The target is the bacillithiol system redox-active protein YtxJ from Planococcaceae, possibly a single domain of it.

Target sequence: MKQLKTVDDWYDVLNEAEHRPLILFKFSATCVASASAYKEMNELKSDLPIYLIIVQNARDVSNAIEADLGVRHESPQVLIMNSGRAIWQATHYKIKAKAIDQAIEQYVQ

Starting minibinder sequence: NREQRVGSLPRLIVYILRKYVEKNGSENAEEIEEVAEKLESASPKNTEEIVKYMEILAKYDEKARELLERFKEVISQ

Predicted structure:
């Protein structure tokens, strides 16, 4: 997983998402569900890039993502991006490796 | 998602051009910045004005031209 630390990093990723699918993972160390979500994200079978946002250290990045995608912020949160849009999400304990791999197969060509 | 794309695509174009100018310089840097500021101030409801400014910026960068075309697709839906 590659970490986004700045808003500039986010716009590089948003530009990449115009051309290829990718995964955003918002993580909060203070949320109990984040440990479970982190384990699930390490169990994905997919080759898609995964970009990590540690919300406590990158609130401006989290805010920019919410504004640009129009998706309400949650923590933990996983977003699948395709063609510059968030096309699928899961939050909290719904973040499961199997669910994400199925969503990739269903929504990403 | 149309409303989100109408907002995010102009912001992405502005980011791309400002980053290019900061890194590489440009004989057109002053014009690029002036148009970028106008684009940032434009109402998201005024898509005709947004397209006008994006077309000016698209003259300077191929990625900006691609994003302009995607913006036009979004507003035509």
């Amino acid at each position: 997983m590659k970490q986004l630390k700045t808003v500039d990093d986010w716009y590089d990723v948003l530009n990449e998402a115009e051309h290829r699918p990718l995964i955003l993972f918002k993580f909060s160390a203070t949320c109990v569900a984040s440990a479970s979500a982190y384990k699930e994200m390490n169990e994905l079978k997919s080759d898609l890039p995964i970009y990590l946002i540690i919300v406590q250290n990158a609130r401006d990045v989290s805010n920019a993502i919410e504004a640009d995608l129009g998706v309400r912020h949650e923590s933990p949160q996983v977003l699948i991006m395709n063609s510059g849009r968030a096309i699928w999400q899961a939050t909290h304990y719904k973040i499961k490796a199997k669910a994400i791999d199925q969503a990739i197969e269903q929504y990403v060509q | 998602n149309r409303e989100q794309r109408v907002g995010s695509l102009p912001r992405l174009i502005v980011y791309i051009l400002r980053k290019y100018v900061e890194k590489n310089g440009s004989e057109n840097a002053e014009e690029i910045e002036e148009v970028a500021e106008k684009l940032e101030s434009a109402s998201p409801k005024n898509t005709e004005e947004i397209v006008k400014y994006m077309e000016i910026l698209a003259k300077y960068d191929e990625k900006a031209r691609e994003l302009l075309e995607r913006f036009k697709e979004v507003i035509s839906q």

All structures and binding changes described here are computed predictions, not measurements.

The first variant substitutes Q to A at position 4 and Y to H at position 15, both in binder helix 1. Q4 rests against target L69 and G70, while Y15 lies on target D8 and Y11 and hydrogen-bonds to D12 and the D8 backbone. Predicted affinity is greatly improved, and this becomes the reference. A4 keeps the L69 contact, and H15 gives up only the backbone bond. Binder L12 now reaches target E18, and binder I16 reaches N15. Smaller side chains may let the helix settle closer, though neither substitution is tested alone.

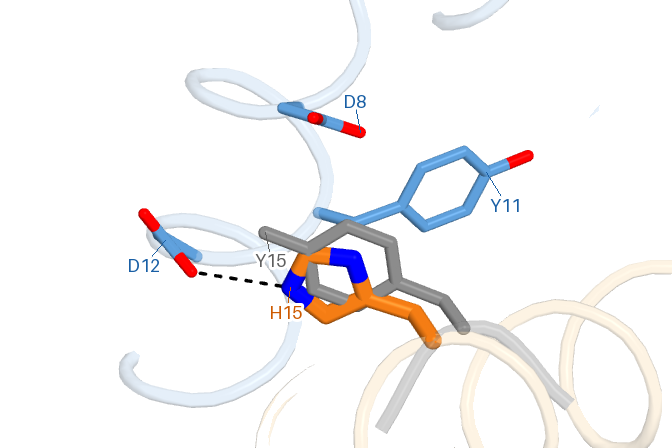
Y to H at position 15 beside target D8, Y11 and D12, with the old side chain gray, the new one orange and target residues blue. Dashes in these pictures mark polar contacts in a single prediction; the text goes by what most predictions agree on, which may be fewer bonds.

Next come R to Y at position 5 and I to F at position 16. R5 forms a salt bridge with target E18 and lies against G84 and R85, and I16 touches target N15. The pair is a large predicted loss for binding. F16 still meets N15, but Y5 offers E18 a neutral hydrogen bond in place of the salt bridge, and binder L12 loses E18. The missing charge is a plausible cause, as is the added bulk.

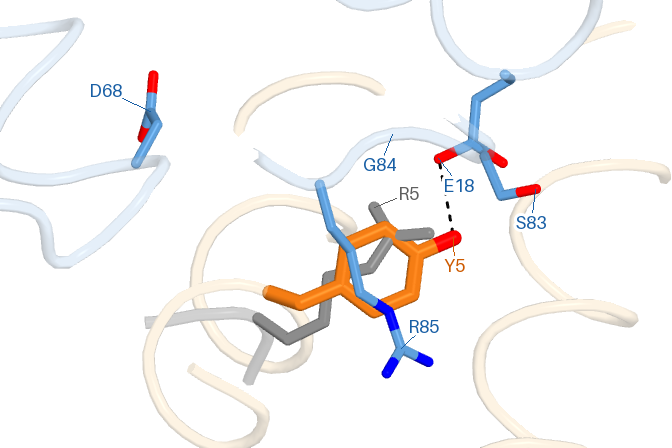
R to Y at position 5, with target E18, D68, S83, G84 and R85.

Another variant has K to R at position 19 and R to Y at position 70. K19 pairs with target D12, and R70, in helix 4, holds target E18 by a salt bridge and a backbone hydrogen bond. For binding, the combination is predicted to be harmful. R19 preserves its salt bridge, whereas Y70 leaves E18 and only grazes target R85, making position 70 the likelier culprit.

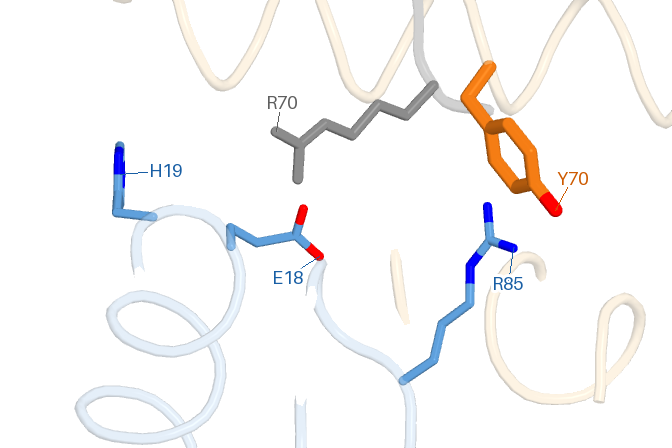
R to Y at position 70, with target E18, H19 and R85.

S to A at position 8 is paired with K to R at position 63. S8 sits against target D68, and K63, in helix 4, hydrogen-bonds to target H19. Together they improve predicted affinity, and both pass into the reference. A8 stays on D68, R63 has no lasting contact, and binder R5 regains a bond to the target G84 backbone that the first variant lost. Alanine favors helices and is easier to bury than serine, which may explain the gain.

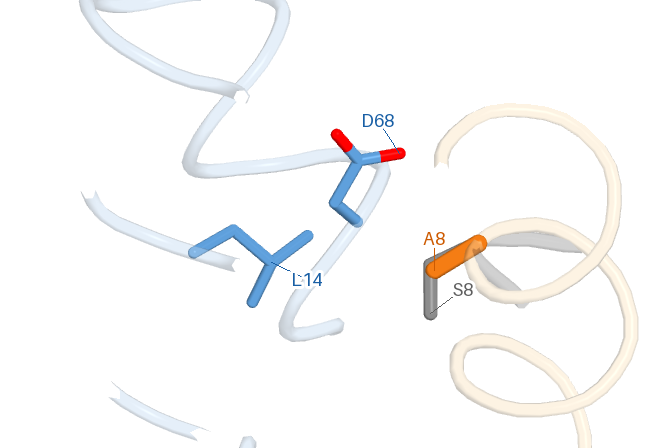
S to A at position 8, with target L14 and D68.

The next substitutions are N to D at position 1 and K to H at position 19. N1, just ahead of helix 1, touches target G70, and K19 makes the salt bridge to target D12. The binder is expected to bind worse with them. D1 only brushes the target, and H19 of the binder leans on target D8 without pairing with D12. Both shift the binder toward negative charge, which probably suits this acidic surface poorly.

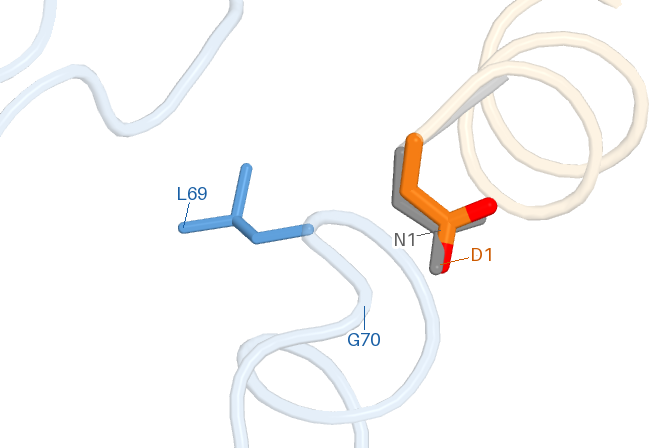
N to D at position 1, with target L69 and G70.

A to I at position 4 comes with L to R at position 12. A4 contacts target L69, and L12 nestles among target Y11, L14, N15 and E18. Against the reference, the modelled hold on the target is far looser. The variant cannot be placed reliably, so its contacts are unknown. Arginine may be too long and polar for the leucine's site, and isoleucine may crowd L69.

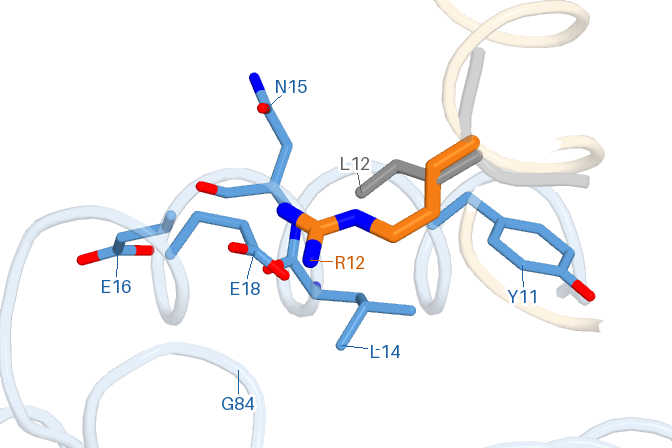
L to R at position 12, overlaid on the reference pose, with target Y11, L14, N15, E16, E18 and G84.

Another pair is L to F at position 9 and H to Y at position 15. L9 skims target E18, while H15 lies on target D8 and Y11 and bonds to D12. Predicted affinity is severely compromised. F9 presses on E18 and Y15 recovers its bond to the D8 backbone, but binder L12 loses target L14. The larger rings may prop the helix away, outweighing their added contacts.

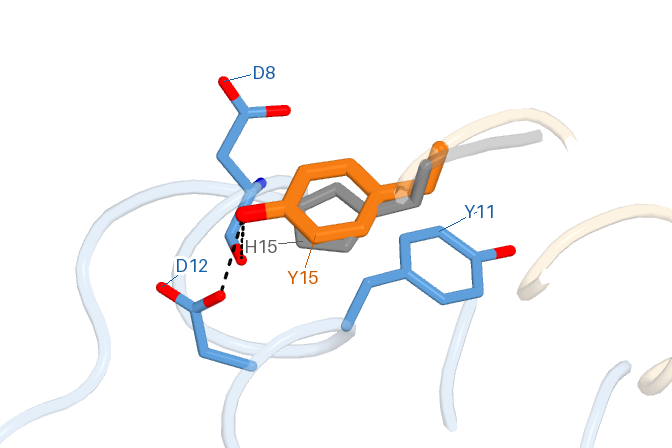
H to Y at position 15, with target D8, Y11 and D12.

R to L at position 5 is combined with R to G at position 70. Both arginines form salt bridges with target E18, and R5 also bonds to the target backbone at S83 and G84. This is a heavy predicted loss for binding. No dependable binding arrangement emerges. Neither replacement can pair with E18, so the binder presumably loses an anchor, and glycine may also weaken helix 4.

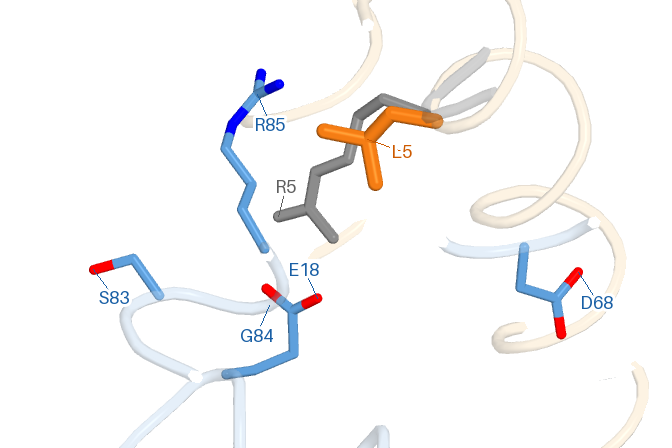
R to L at position 5, overlaid on the reference pose, with target E18, D68, S83, G84 and R85.

The following variant carries A to F at position 4 and I to Q at position 16. A4 rests on target L69, and I16 on target N15. For binding, these are computed to be very harmful. The variant's position on the target is uncertain. Phenylalanine may not fit where a methyl group sits, and glutamine gives up a nonpolar surface.

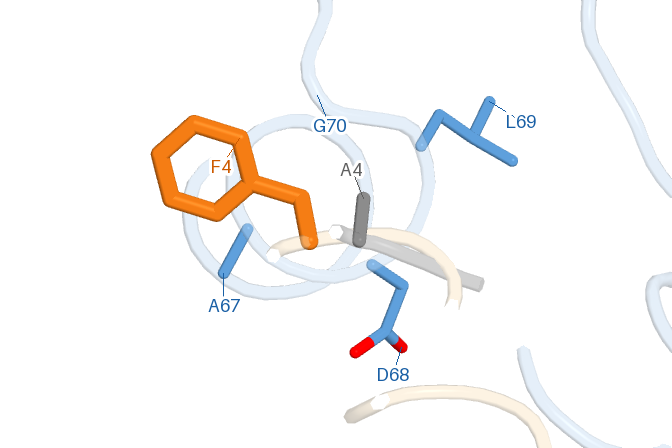
A to F at position 4, with target A67, D68, L69 and G70.

In helix 4, E to Y at position 66 accompanies L to K at position 67. E66 hydrogen-bonds to target H19, and L67 lies against target E18. The substitutions sharply weaken predicted affinity. Y66 finds no stable partner. K67 stays on E18 and bonds to target N15, but binder R70 loses its backbone bond and close packing with E18, and R5 its bond to G84. The network around E18 appears easily disturbed.

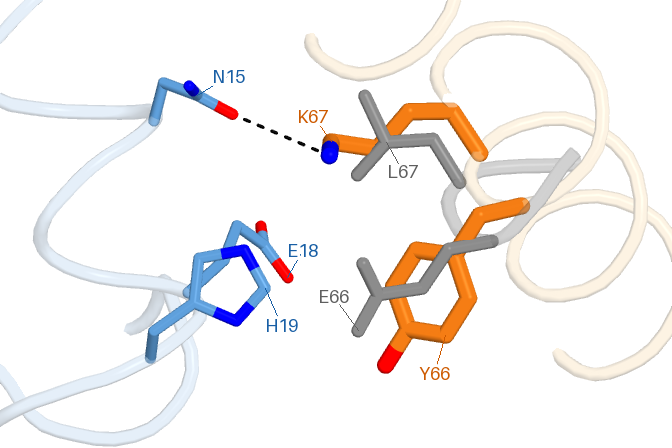
L to K at position 67 and E to Y at position 66, with target N15, E18 and H19.

Next are H to M at position 15 and L to N at position 67. H15 contacts target D8, Y11 and D12, and L67 covers target E18. They are predicted to make the binder bind much worse. The modelled complex is too uncertain to read contacts from. Methionine cannot replace histidine's hydrogen bond to D12, and asparagine offers less nonpolar surface than leucine, so either could be responsible.

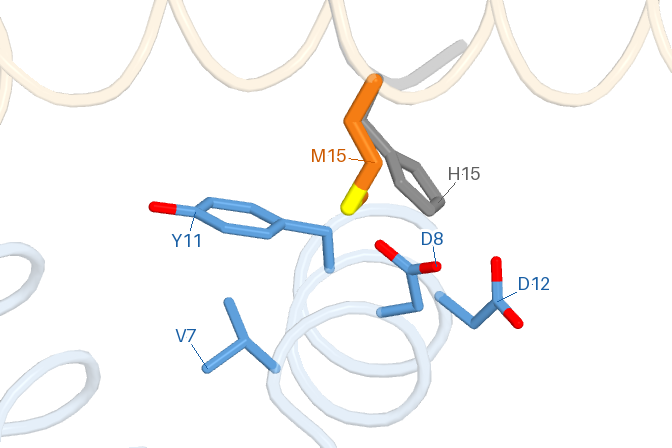
H to M at position 15, overlaid on the reference pose, with target V7, D8, Y11 and D12.

A to S at position 8 and H to Y at position 15 restore two starting residues. A8 touches target D68, and H15 sits by target D8, Y11 and D12. The predicted hold is looser than that of the reference. S8 stays on D68 and Y15 adds contacts, but binder R5 loses its G84 bond and binder L12 again loses target L14. That recurrence suggests tyrosine here disturbs the seating of L12.

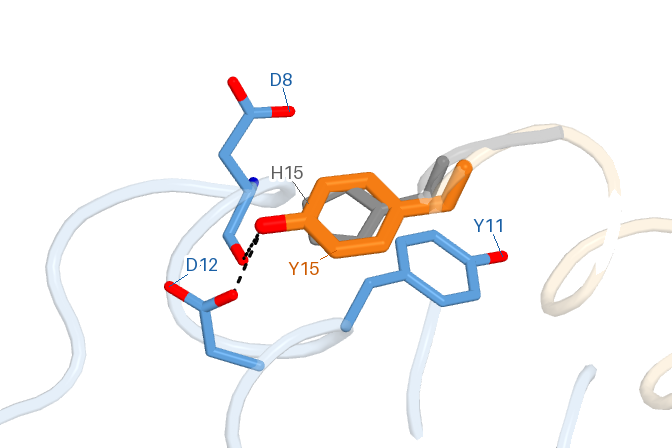
H to Y at position 15, with target D8, Y11 and D12.

L to V at position 12 is tried with R to E at position 70. L12 spans target Y11, L14, N15 and E18, and R70 pairs with E18. Computed affinity is strongly compromised. The shorter V12 reaches only L14 and N15. E70 gains a salt bridge to target R85 but puts negative charge beside E18. Repulsion and poorer packing probably both contribute.

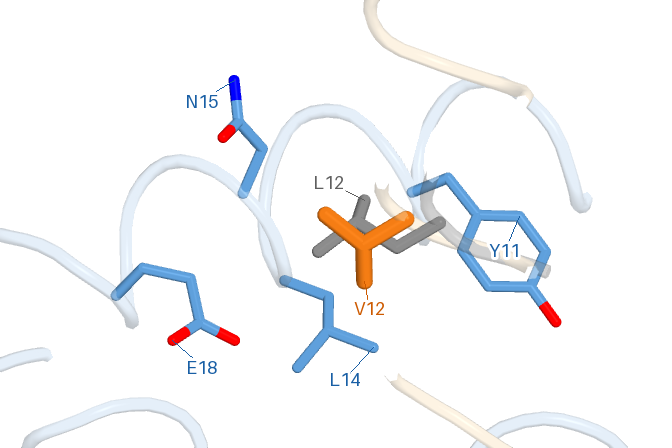
L to V at position 12, with target Y11, L14, N15 and E18.

Near the start of helix 1 come R to Y at position 2 and A to G at position 4. R2 has no consistent target contact, and A4 meets target L69. The result is a large predicted loss for binding. Y2 also stays clear of the target, while G4 makes only glancing contact with target residues A67 to G70. Glycine removes the methyl group and probably loosens the helix.

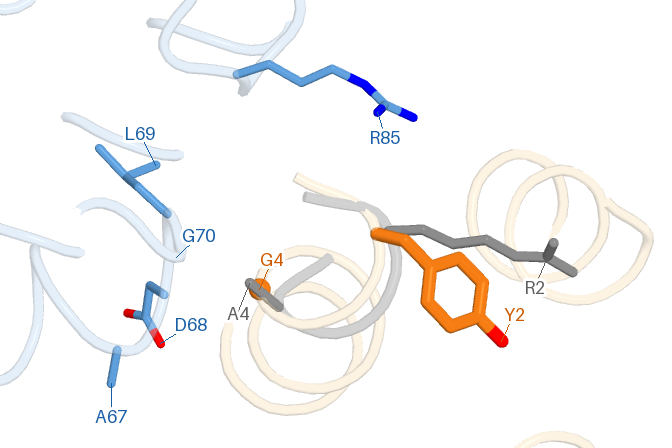
A to G at position 4 and R to Y at position 2, with target A67, D68, L69, G70 and R85.

I to T at position 13 is joined by R to K at position 70. I13 does not steadily touch the target, and R70 grips target E18. For binding, the pair is predicted to be beneficial, and it becomes the reference. T13 likewise makes no lasting contact, and K70 keeps the salt bridge and backbone bond with less packing on E18. Lysine evidently serves here, but the contacts do not explain the gain.

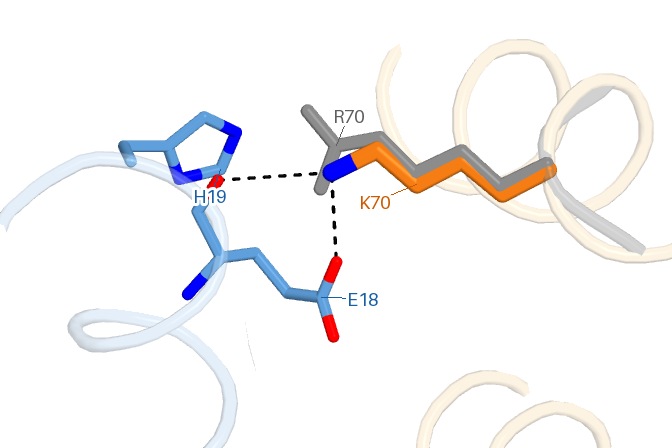
R to K at position 70, with target E18 and H19.

A further variant has R to K at position 5 and E to F at position 66. R5 pairs with target E18 and bonds to the S83 backbone, and E66 bonds to target H19. Predicted affinity is greatly weakened. K5 keeps the salt bridge but loses S83 and G84, and F66 touches H19 without a hydrogen bond. Binder L12 also loses E18, and K70 its backbone bond. Charge alone may not suffice at position 5, where arginine's broad tip can engage several partners.

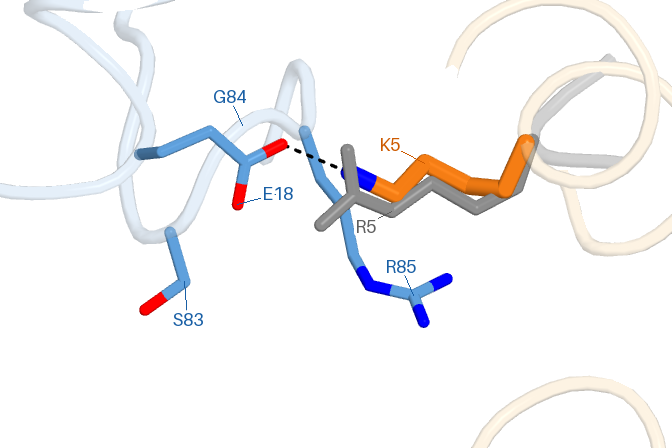
R to K at position 5, with target E18, S83, G84 and R85.

The best design, predicted with a confident interface to bind far better than the start, carries A4, A8, T13, H15, R63 and K70.

Final sequence: NREARVGALPRLTVHILRKYVEKNGSENAEEIEEVAEKLESASPKNTEEIVKYMEILAKYDERARELLEKFKEVISQ

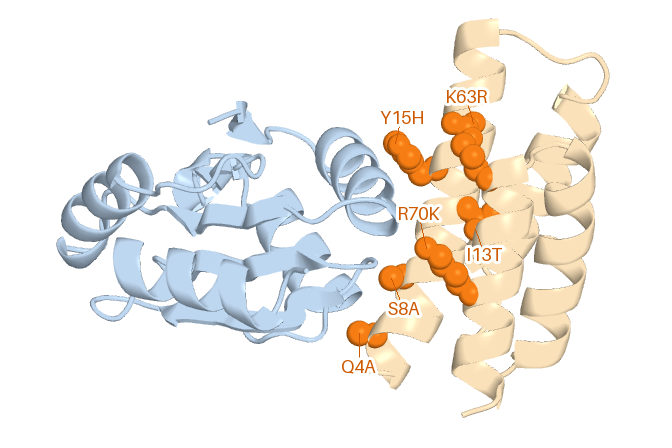
The final complex, with the target pale blue, the binder pale orange and side chains that differ from the start as orange spheres.

Because substitutions come in pairs, preferences at single positions are inferences. The predictions favor a binder that meets this target's acidic residues with positive charge: R5 and K70 at target E18, R11 at target D68, and K19 at target D12. Position 5 seems to need arginine, which also reaches the target backbone at S83, while position 70 accepts lysine or arginine.

Along helix 1, they favor alanine at positions 4 and 8 against target L69 and D68, leucine at 12 against target Y11, L14 and N15, histidine at 15 bonding to target D12, and isoleucine at 16 on target N15. Helix 4 adds L67 against target E18 and E66 bonding to target H19. They disfavor bulk or glycine at position 4, valine or arginine at 12, new aromatic bulk along helix 1, polar replacements for L67, and neutral or acidic residues in place of the charges that hold E18.